Minibinder design against a Streptomyces DUF2771 domain-containing protein

The starting design is a helical, 84-residue minibinder that meets this Streptomyces protein with its first two helices and the loop between them. All structures and binding outcomes here are computer predictions, not measurements.

Target sequence: MTHTISRGKGSRTIRTAVAIGAATLGLVALSACEKPTPRATVTVGSDSVSTEAACYEDGATISQEKVLSCAEEETDTSITVDEGDLLRIGVDPEIAEEGWVLFLDGQPAVTDKIGKTYRSFSGDAFFRDGESKSAQLSIVEYDGSEYHGVWNFELKKASEG

Starting design: GLEERREERLFERVFPRIVQQIRLLRRFLPDLSDPLFRKRVMRYAASLVARRASGLSPRRFEAFRRRMKARVRRFLKRFLAAQQ

Modelled complex:
Amino acid sequence: MTHTISRGKGSRTIRTAVAIGAATLGLVALSACEKPTPRATVTVGSDSVSTEAACYEDGATISQEKVLSCAEEETDTSITVDEGDLLRIGVDPEIAEEGWVLFLDGQPAVTDKIGKTYRSFSGDAFFRDGESKSAQLSIVEYDGSEYHGVWNFELKKASEG
Amino acid sequence: GLEERREERLFERVFPRIVQQIRLLRRFLPDLSDPLFRKRVMRYAASLVARRASGLSPRRFEAFRRRMKARVRRFLKRFLAAQQ
């Protein structure tokens, strides 16, 4: 009866605090370091994929050099598209309020600023070379002079007939 | 021969695409330094060659790639000089 205080509290409390603290610190540290970003979505027919930004500094300006490197970062987010399909792009309101453009394979492709949350494109716009089986699409937040974020998608060309 | 004619037609299709991209990059990303601009152009050119000339044998591909690289460098040198 008298030994519970020194043994139970010290051993159990230390082990519980370490386990909870380690897990809590790990989760809190990851959450605090990975703030949610606005999202972008690509839709083809009934298929849809969405992602957070590859680069987004809480809406701050990103240099043109950084935008180029961000647009070339690999992504696991992919969707299959035929050249004859419509590819539909949706962006969170924060992205549309600033404006956005498209890069393809790390290079500017659609450079007229888009100020809407939604825009569709012909799928053949993304496979102009005819030989590629995939292309990387980047949605780039651009207000007409400065850049604020990059969202990457891998577009996979559907099998040829 | 026929192979050389086919490669020449391919070269004449690919090079203008690279020129178009050079002009687009300069217009849309005007704050890139000349070294970075050159690097991005050469990367684009290499990628386009890899996609469009992938049907060539390894030896012919390498020759095509080197020829395109030299041609793009000459154009790019003149292009950047004209903007001074």

On binder helix 1, L24, L25 and F28 rest on target P108, with F28 also reaching V101, F103, T111, Y142 and Y147. The binder's loop lies against target Q64 and L68, while arginines on helix 2 pair with target E72 and D129. Each variant mutates the binder and is compared with the working design, the best so far.

Variant 1. With L24->E, L25->N and L29->I, predicted affinity is much lower. All three leucines contact target P108, and L29 also meets Q64, L68 and Y147. The variant has no reliable placement. Polar groups may suit the proline ring poorly, but the three effects cannot be separated.

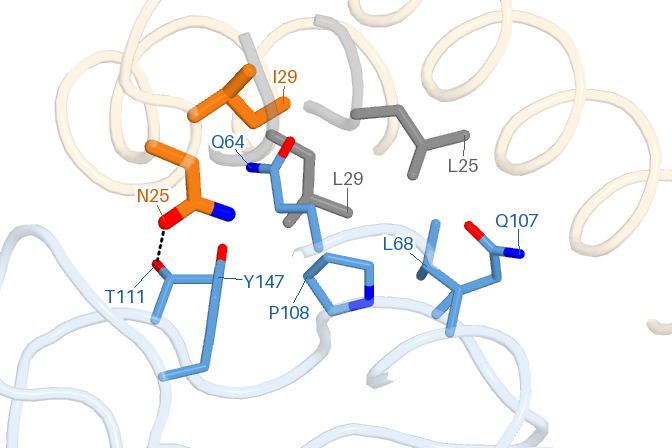
L29->I and L25->N near target Q64, L68, P108 and Y147, with old side chains gray, new ones orange and target residues blue. Here and below, any dashes link polar atoms that lie close in one sampled model; the text counts only contacts that most of the models share.

Variant 2. L24->I, Y44->W and R51->F together are predicted to be severely damaging. The original residues touch target P108, Q107 and D129, respectively, and the new contacts are uncertain. Phenylalanine cannot reproduce R51's salt bridge to D129 or its hydrogen bond to target S132, which may contribute.

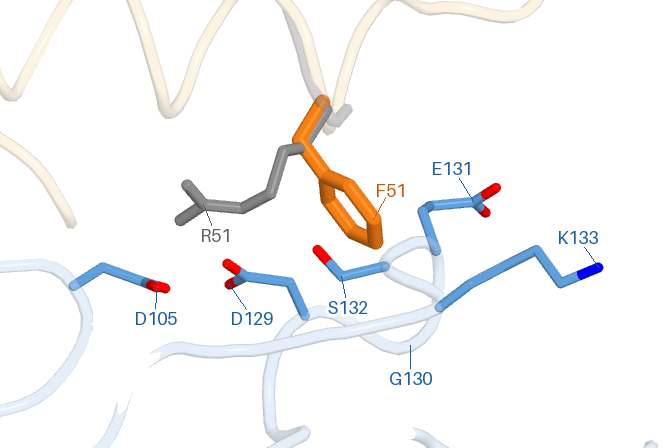
R51->F, overlaid on the earlier pose, beside target D129 and S132.

Variant 3. R17->W leaves predicted affinity about the same. On helix 1, R17 pairs with target D129 but also sits near the positive R128, which tryptophan only grazes. Losing an attraction and a repulsion together may even out. Binder Q21 also loses its hydrogen bonds to target Q107 and P108.

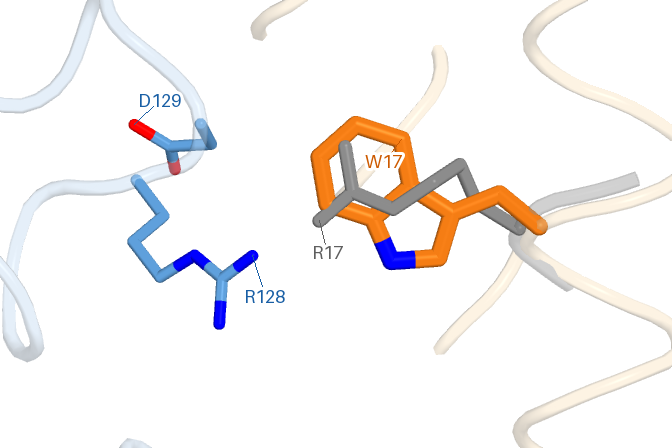
R17->W beside target R128 and D129.

Variant 4. Combining L24->Y, L32->D and R52->M is expected to reduce affinity sharply. No convincing complex emerges. The mutations add bulk at target P108, put a charge beside target L68 and remove a salt bridge to target D129, and any of these could matter.

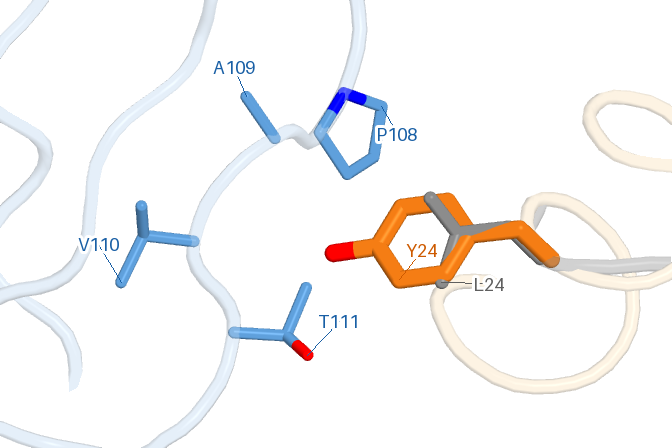
L24->Y, overlaid on the earlier pose, near target P108 and T111.

Variant 5. For R52->H alone, predicted affinity is far lower. This helix 2 arginine lies against target D129 and forms a salt bridge with it. Histidine is shorter and mostly neutral, so lost reach or charge is a plausible cause, though the variant's placement is unresolved.

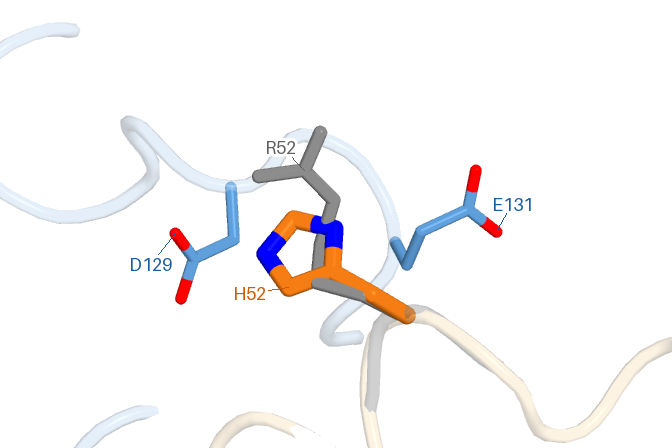
R52->H, overlaid on the earlier pose, near target D129 and E131.

Variant 6. F28->Q, R40->M and Y44->S are predicted to be very damaging as a set. They replace the ring in the target's hydrophobic patch around P108 and Y142, the arginine paired with target E72, and the ring against target Q107. Without a dependable pose, no single loss can be blamed.

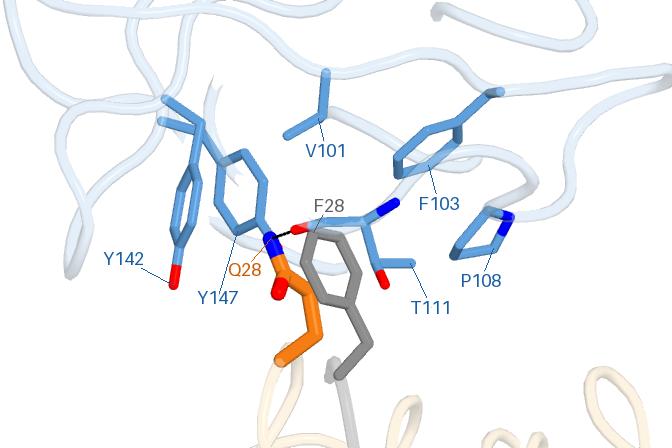
F28->Q among target V101, F103, P108, Y142 and Y147.

Variant 7. L32->R is expected to reduce affinity. The loop leucine nestles against target Q64 and L68. Arginine's contacts cannot be established, but its charged tip is probably a poor substitute for a compact, nonpolar side chain beside L68.

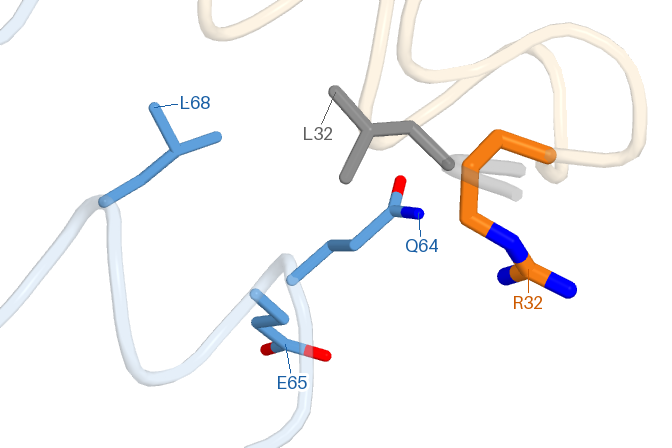
L32->R, overlaid on the earlier pose, beside target Q64, E65 and L68.

Variant 8. Predicted affinity is lower with R51->Q. The arginine links helix 2 to target D129 and S132, and the variant does not dock convincingly. Glutamine can still form hydrogen bonds, which suggests that arginine's charge or length is what counts.

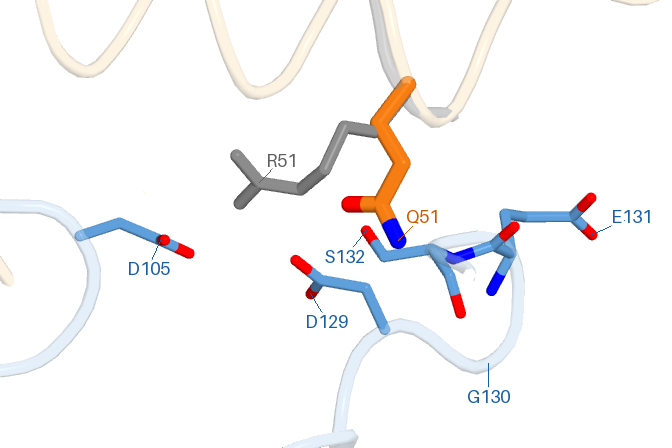
R51->Q, overlaid on the earlier pose, near target D129 and S132.

Variant 9. R17->Q, L36->I and L48->M are predicted to be tolerated, with little net change. Q17 gives up the salt bridge to target D129, and M48 loses leucine's faint contact with that residue. I36 rests on target E65 as leucine does. Position 17 again seems permissive.

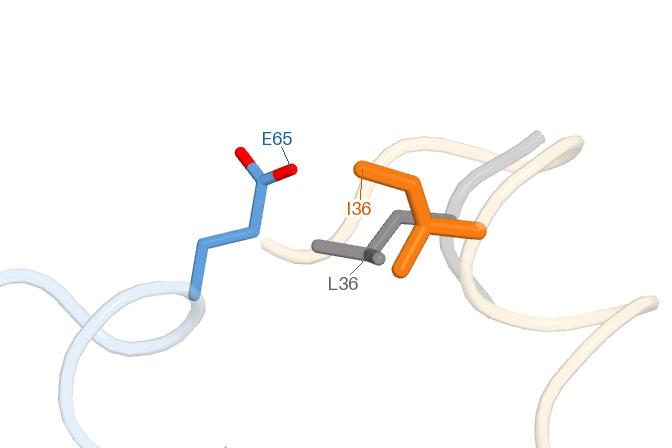
L36->I beside target E65.

Variant 10. R40->H is expected to enhance affinity greatly. On helix 2, arginine contacts target L68 and forms a salt bridge with E72. Histidine keeps the L68 contact, packs against target Q107, and hydrogen-bonds to E72, Q107 and the G106 backbone. Its compact polar ring seems to bridge the target's helix and strand better. Binder S54 also gains a hydrogen bond to target E131. This becomes the working design.

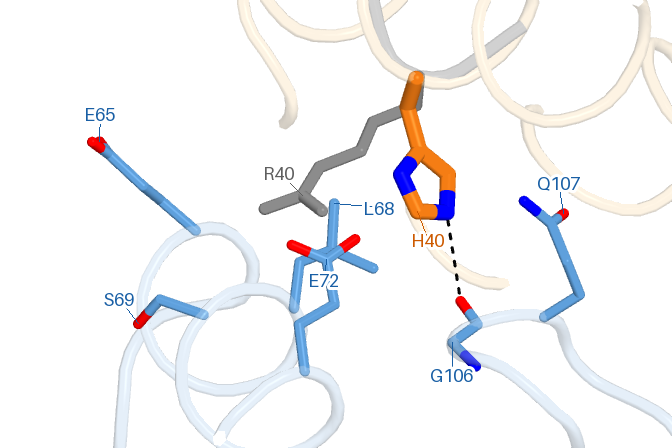
R40->H among target L68, E72, G106 and Q107.

Variant 11. With R17->E, L25->E and L32->F, predicted affinity is far lower. The mutations put one acid near target D129, another at target P108, and a larger side chain against target Q64 and L68. Repulsion or crowding could be responsible, but the pose is too uncertain to tell.

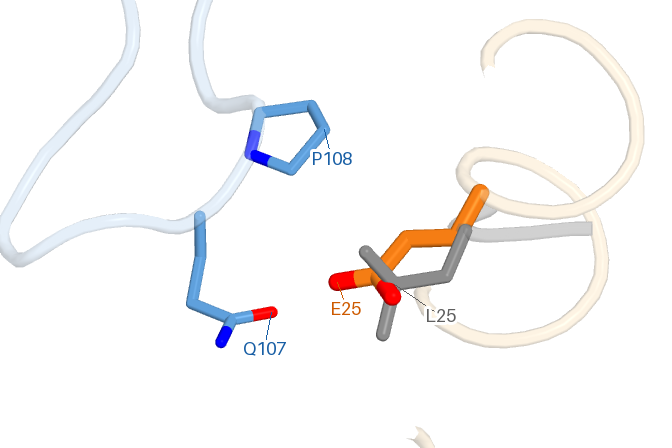
L25->E near target Q107 and P108.

Variant 12. H40->Q, Y44->D and L48->N are expected to reduce affinity substantially. Helix 2 loses both rings that lie against target Q107, along with the leucine that brushes target D129. Reduced packing is a possible cause, although the new contacts are unknown.

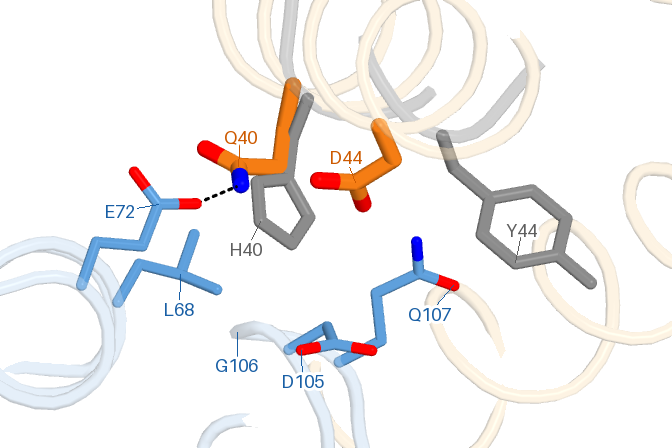
H40->Q and Y44->D near target L68, E72 and Q107.

Variant 13. D31->K is predicted to be tolerated, leaving affinity essentially level. Lysine loses aspartate's side-chain hydrogen bond to target Q64 but keeps the packing and the backbone hydrogen bond. This loop contact appears to depend little on charge.

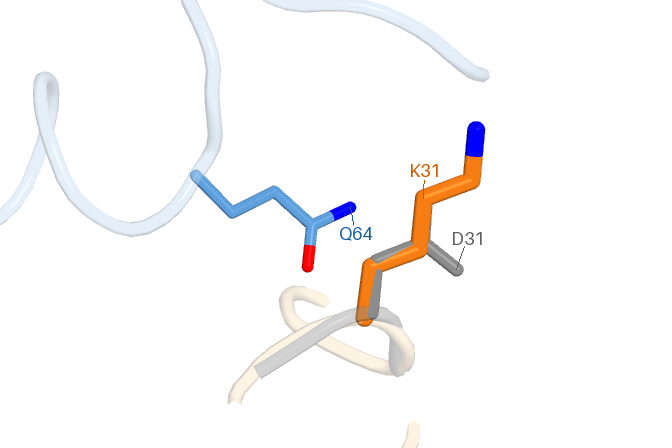
D31->K beside target Q64.

Variant 14. Together, D31->Y, R43->Y and R51->Y are predicted to be highly damaging. Tyrosines replace the aspartate at target Q64 and the arginines paired with target E72 and D129, and no clear binding mode remains. The result fits variant 8 without isolating position 51.

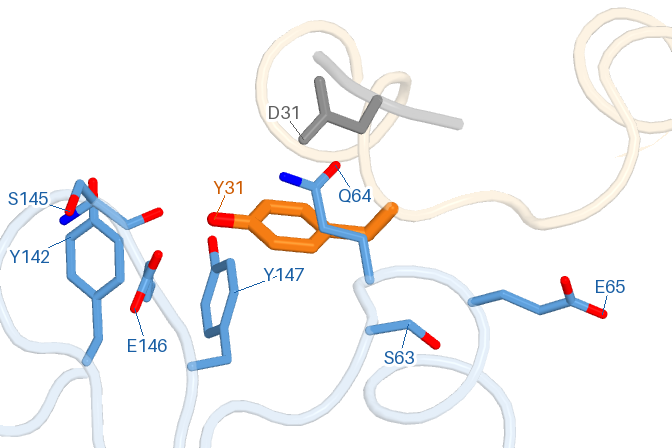
D31->Y, overlaid on the earlier pose, near target Q64 and Y147.

Variant 15. L25->M, F28->M and K69->R are predicted to be advantageous. Position 25 shifts from target P108 to Q107. In the working design F28 packs only against target P108 and T111, whereas M28 also reaches V101 and Y142 and keeps the backbone hydrogen bond to Y147. Position 69, on helix 3, has no lasting target contact either way.

Flexible methionines may fit this surface better, though no mutation can be credited alone. The gain comes even though binder R52 loses its salt bridge and only packs against target D129. All three mutations enter the working design.

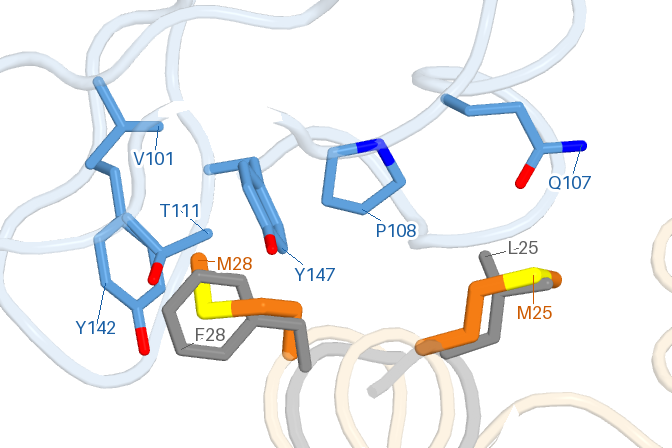
F28->M and L25->M among target V101, Q107, P108, T111 and Y142.

Variant 16. P16->G, D31->E and Y44->F barely move predicted affinity. Position 16 stays clear of the target, and E31 keeps the packing and backbone bond to target Q64 without the side-chain bond. F44 still lies on target Q107, suggesting that the tyrosine hydroxyl is dispensable.

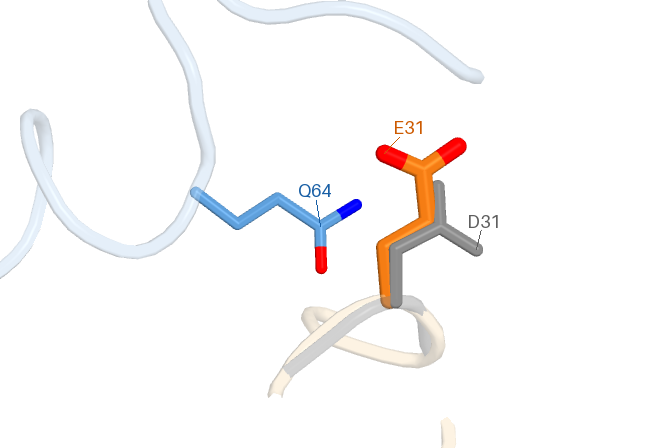
D31->E beside target Q64.

Variant 17. Predicted affinity is much lower for M28->G. Glycine retains the backbone hydrogen bond to target Y147 but loses all packing against V101, P108, T111 and Y142. Binder L24 also comes away from target P108 and T111. The hydrophobic patch appears to need filling, and glycine may also loosen helix 1.

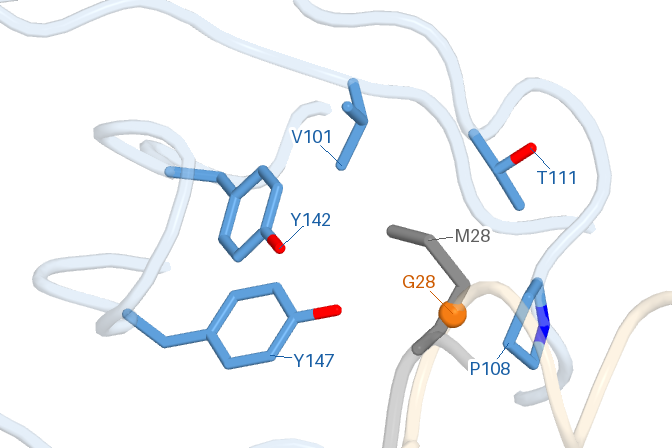
M28->G near target V101, P108, T111, Y142 and Y147.

Variant 18. L36->I makes no appreciable difference to predicted affinity. Both side chains rest on target E65, so this helix 2 position seems to accept either shape, as in variant 9. The working design is unchanged.

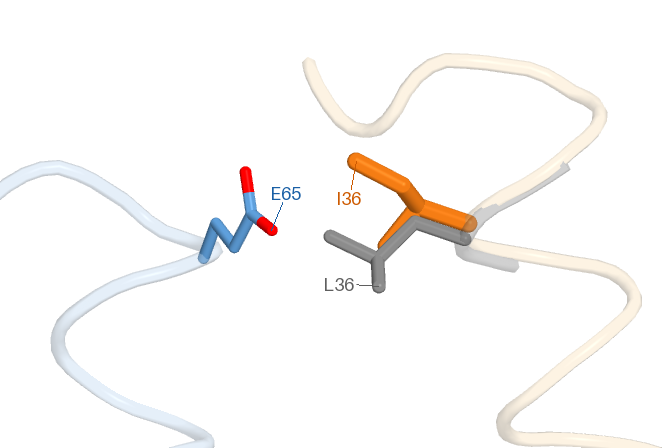
L36->I next to target E65.

The best design overall is variant 15, carrying L25->M, F28->M, R40->H and K69->R. Its interface is modelled with confidence, and its predicted affinity is far higher than the starting design's.

Final design: GLEERREERLFERVFPRIVQQIRLMRRMLPDLSDPLFRKHVMRYAASLVARRASGLSPRRFEAFRRRMRARVRRFLKRFLAAQQ

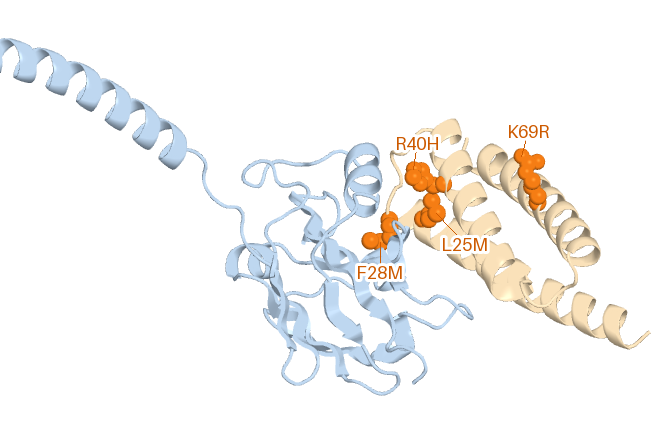
The final complex, with the target pale blue, the binder pale orange and side chains that differ from the start as orange spheres.

The predictions favor a sizeable hydrophobic side chain, such as methionine, at binder position 28 to cover target V101, P108, T111 and Y142. Nonpolar neighbors at 24, 25 and 29 accompany it, although these are never tested singly. Leucine at 32 suits target Q64 and L68. Histidine is preferred to arginine at 40, between target L68 and Q107, though the side-chain hydrogen bonds seen in variant 10 do not persist in the final model. Arginines at 51 and 52 suit target D129, and an aromatic ring at 44 lies against target Q107.

Positions 17, 31 and 36 accept some variation. The predictions argue against emptying position 28, putting arginine at 32, or trading either arginine at 51 and 52 for a shorter, neutral residue. Less certainly, they also disfavor acidic side chains against target P108.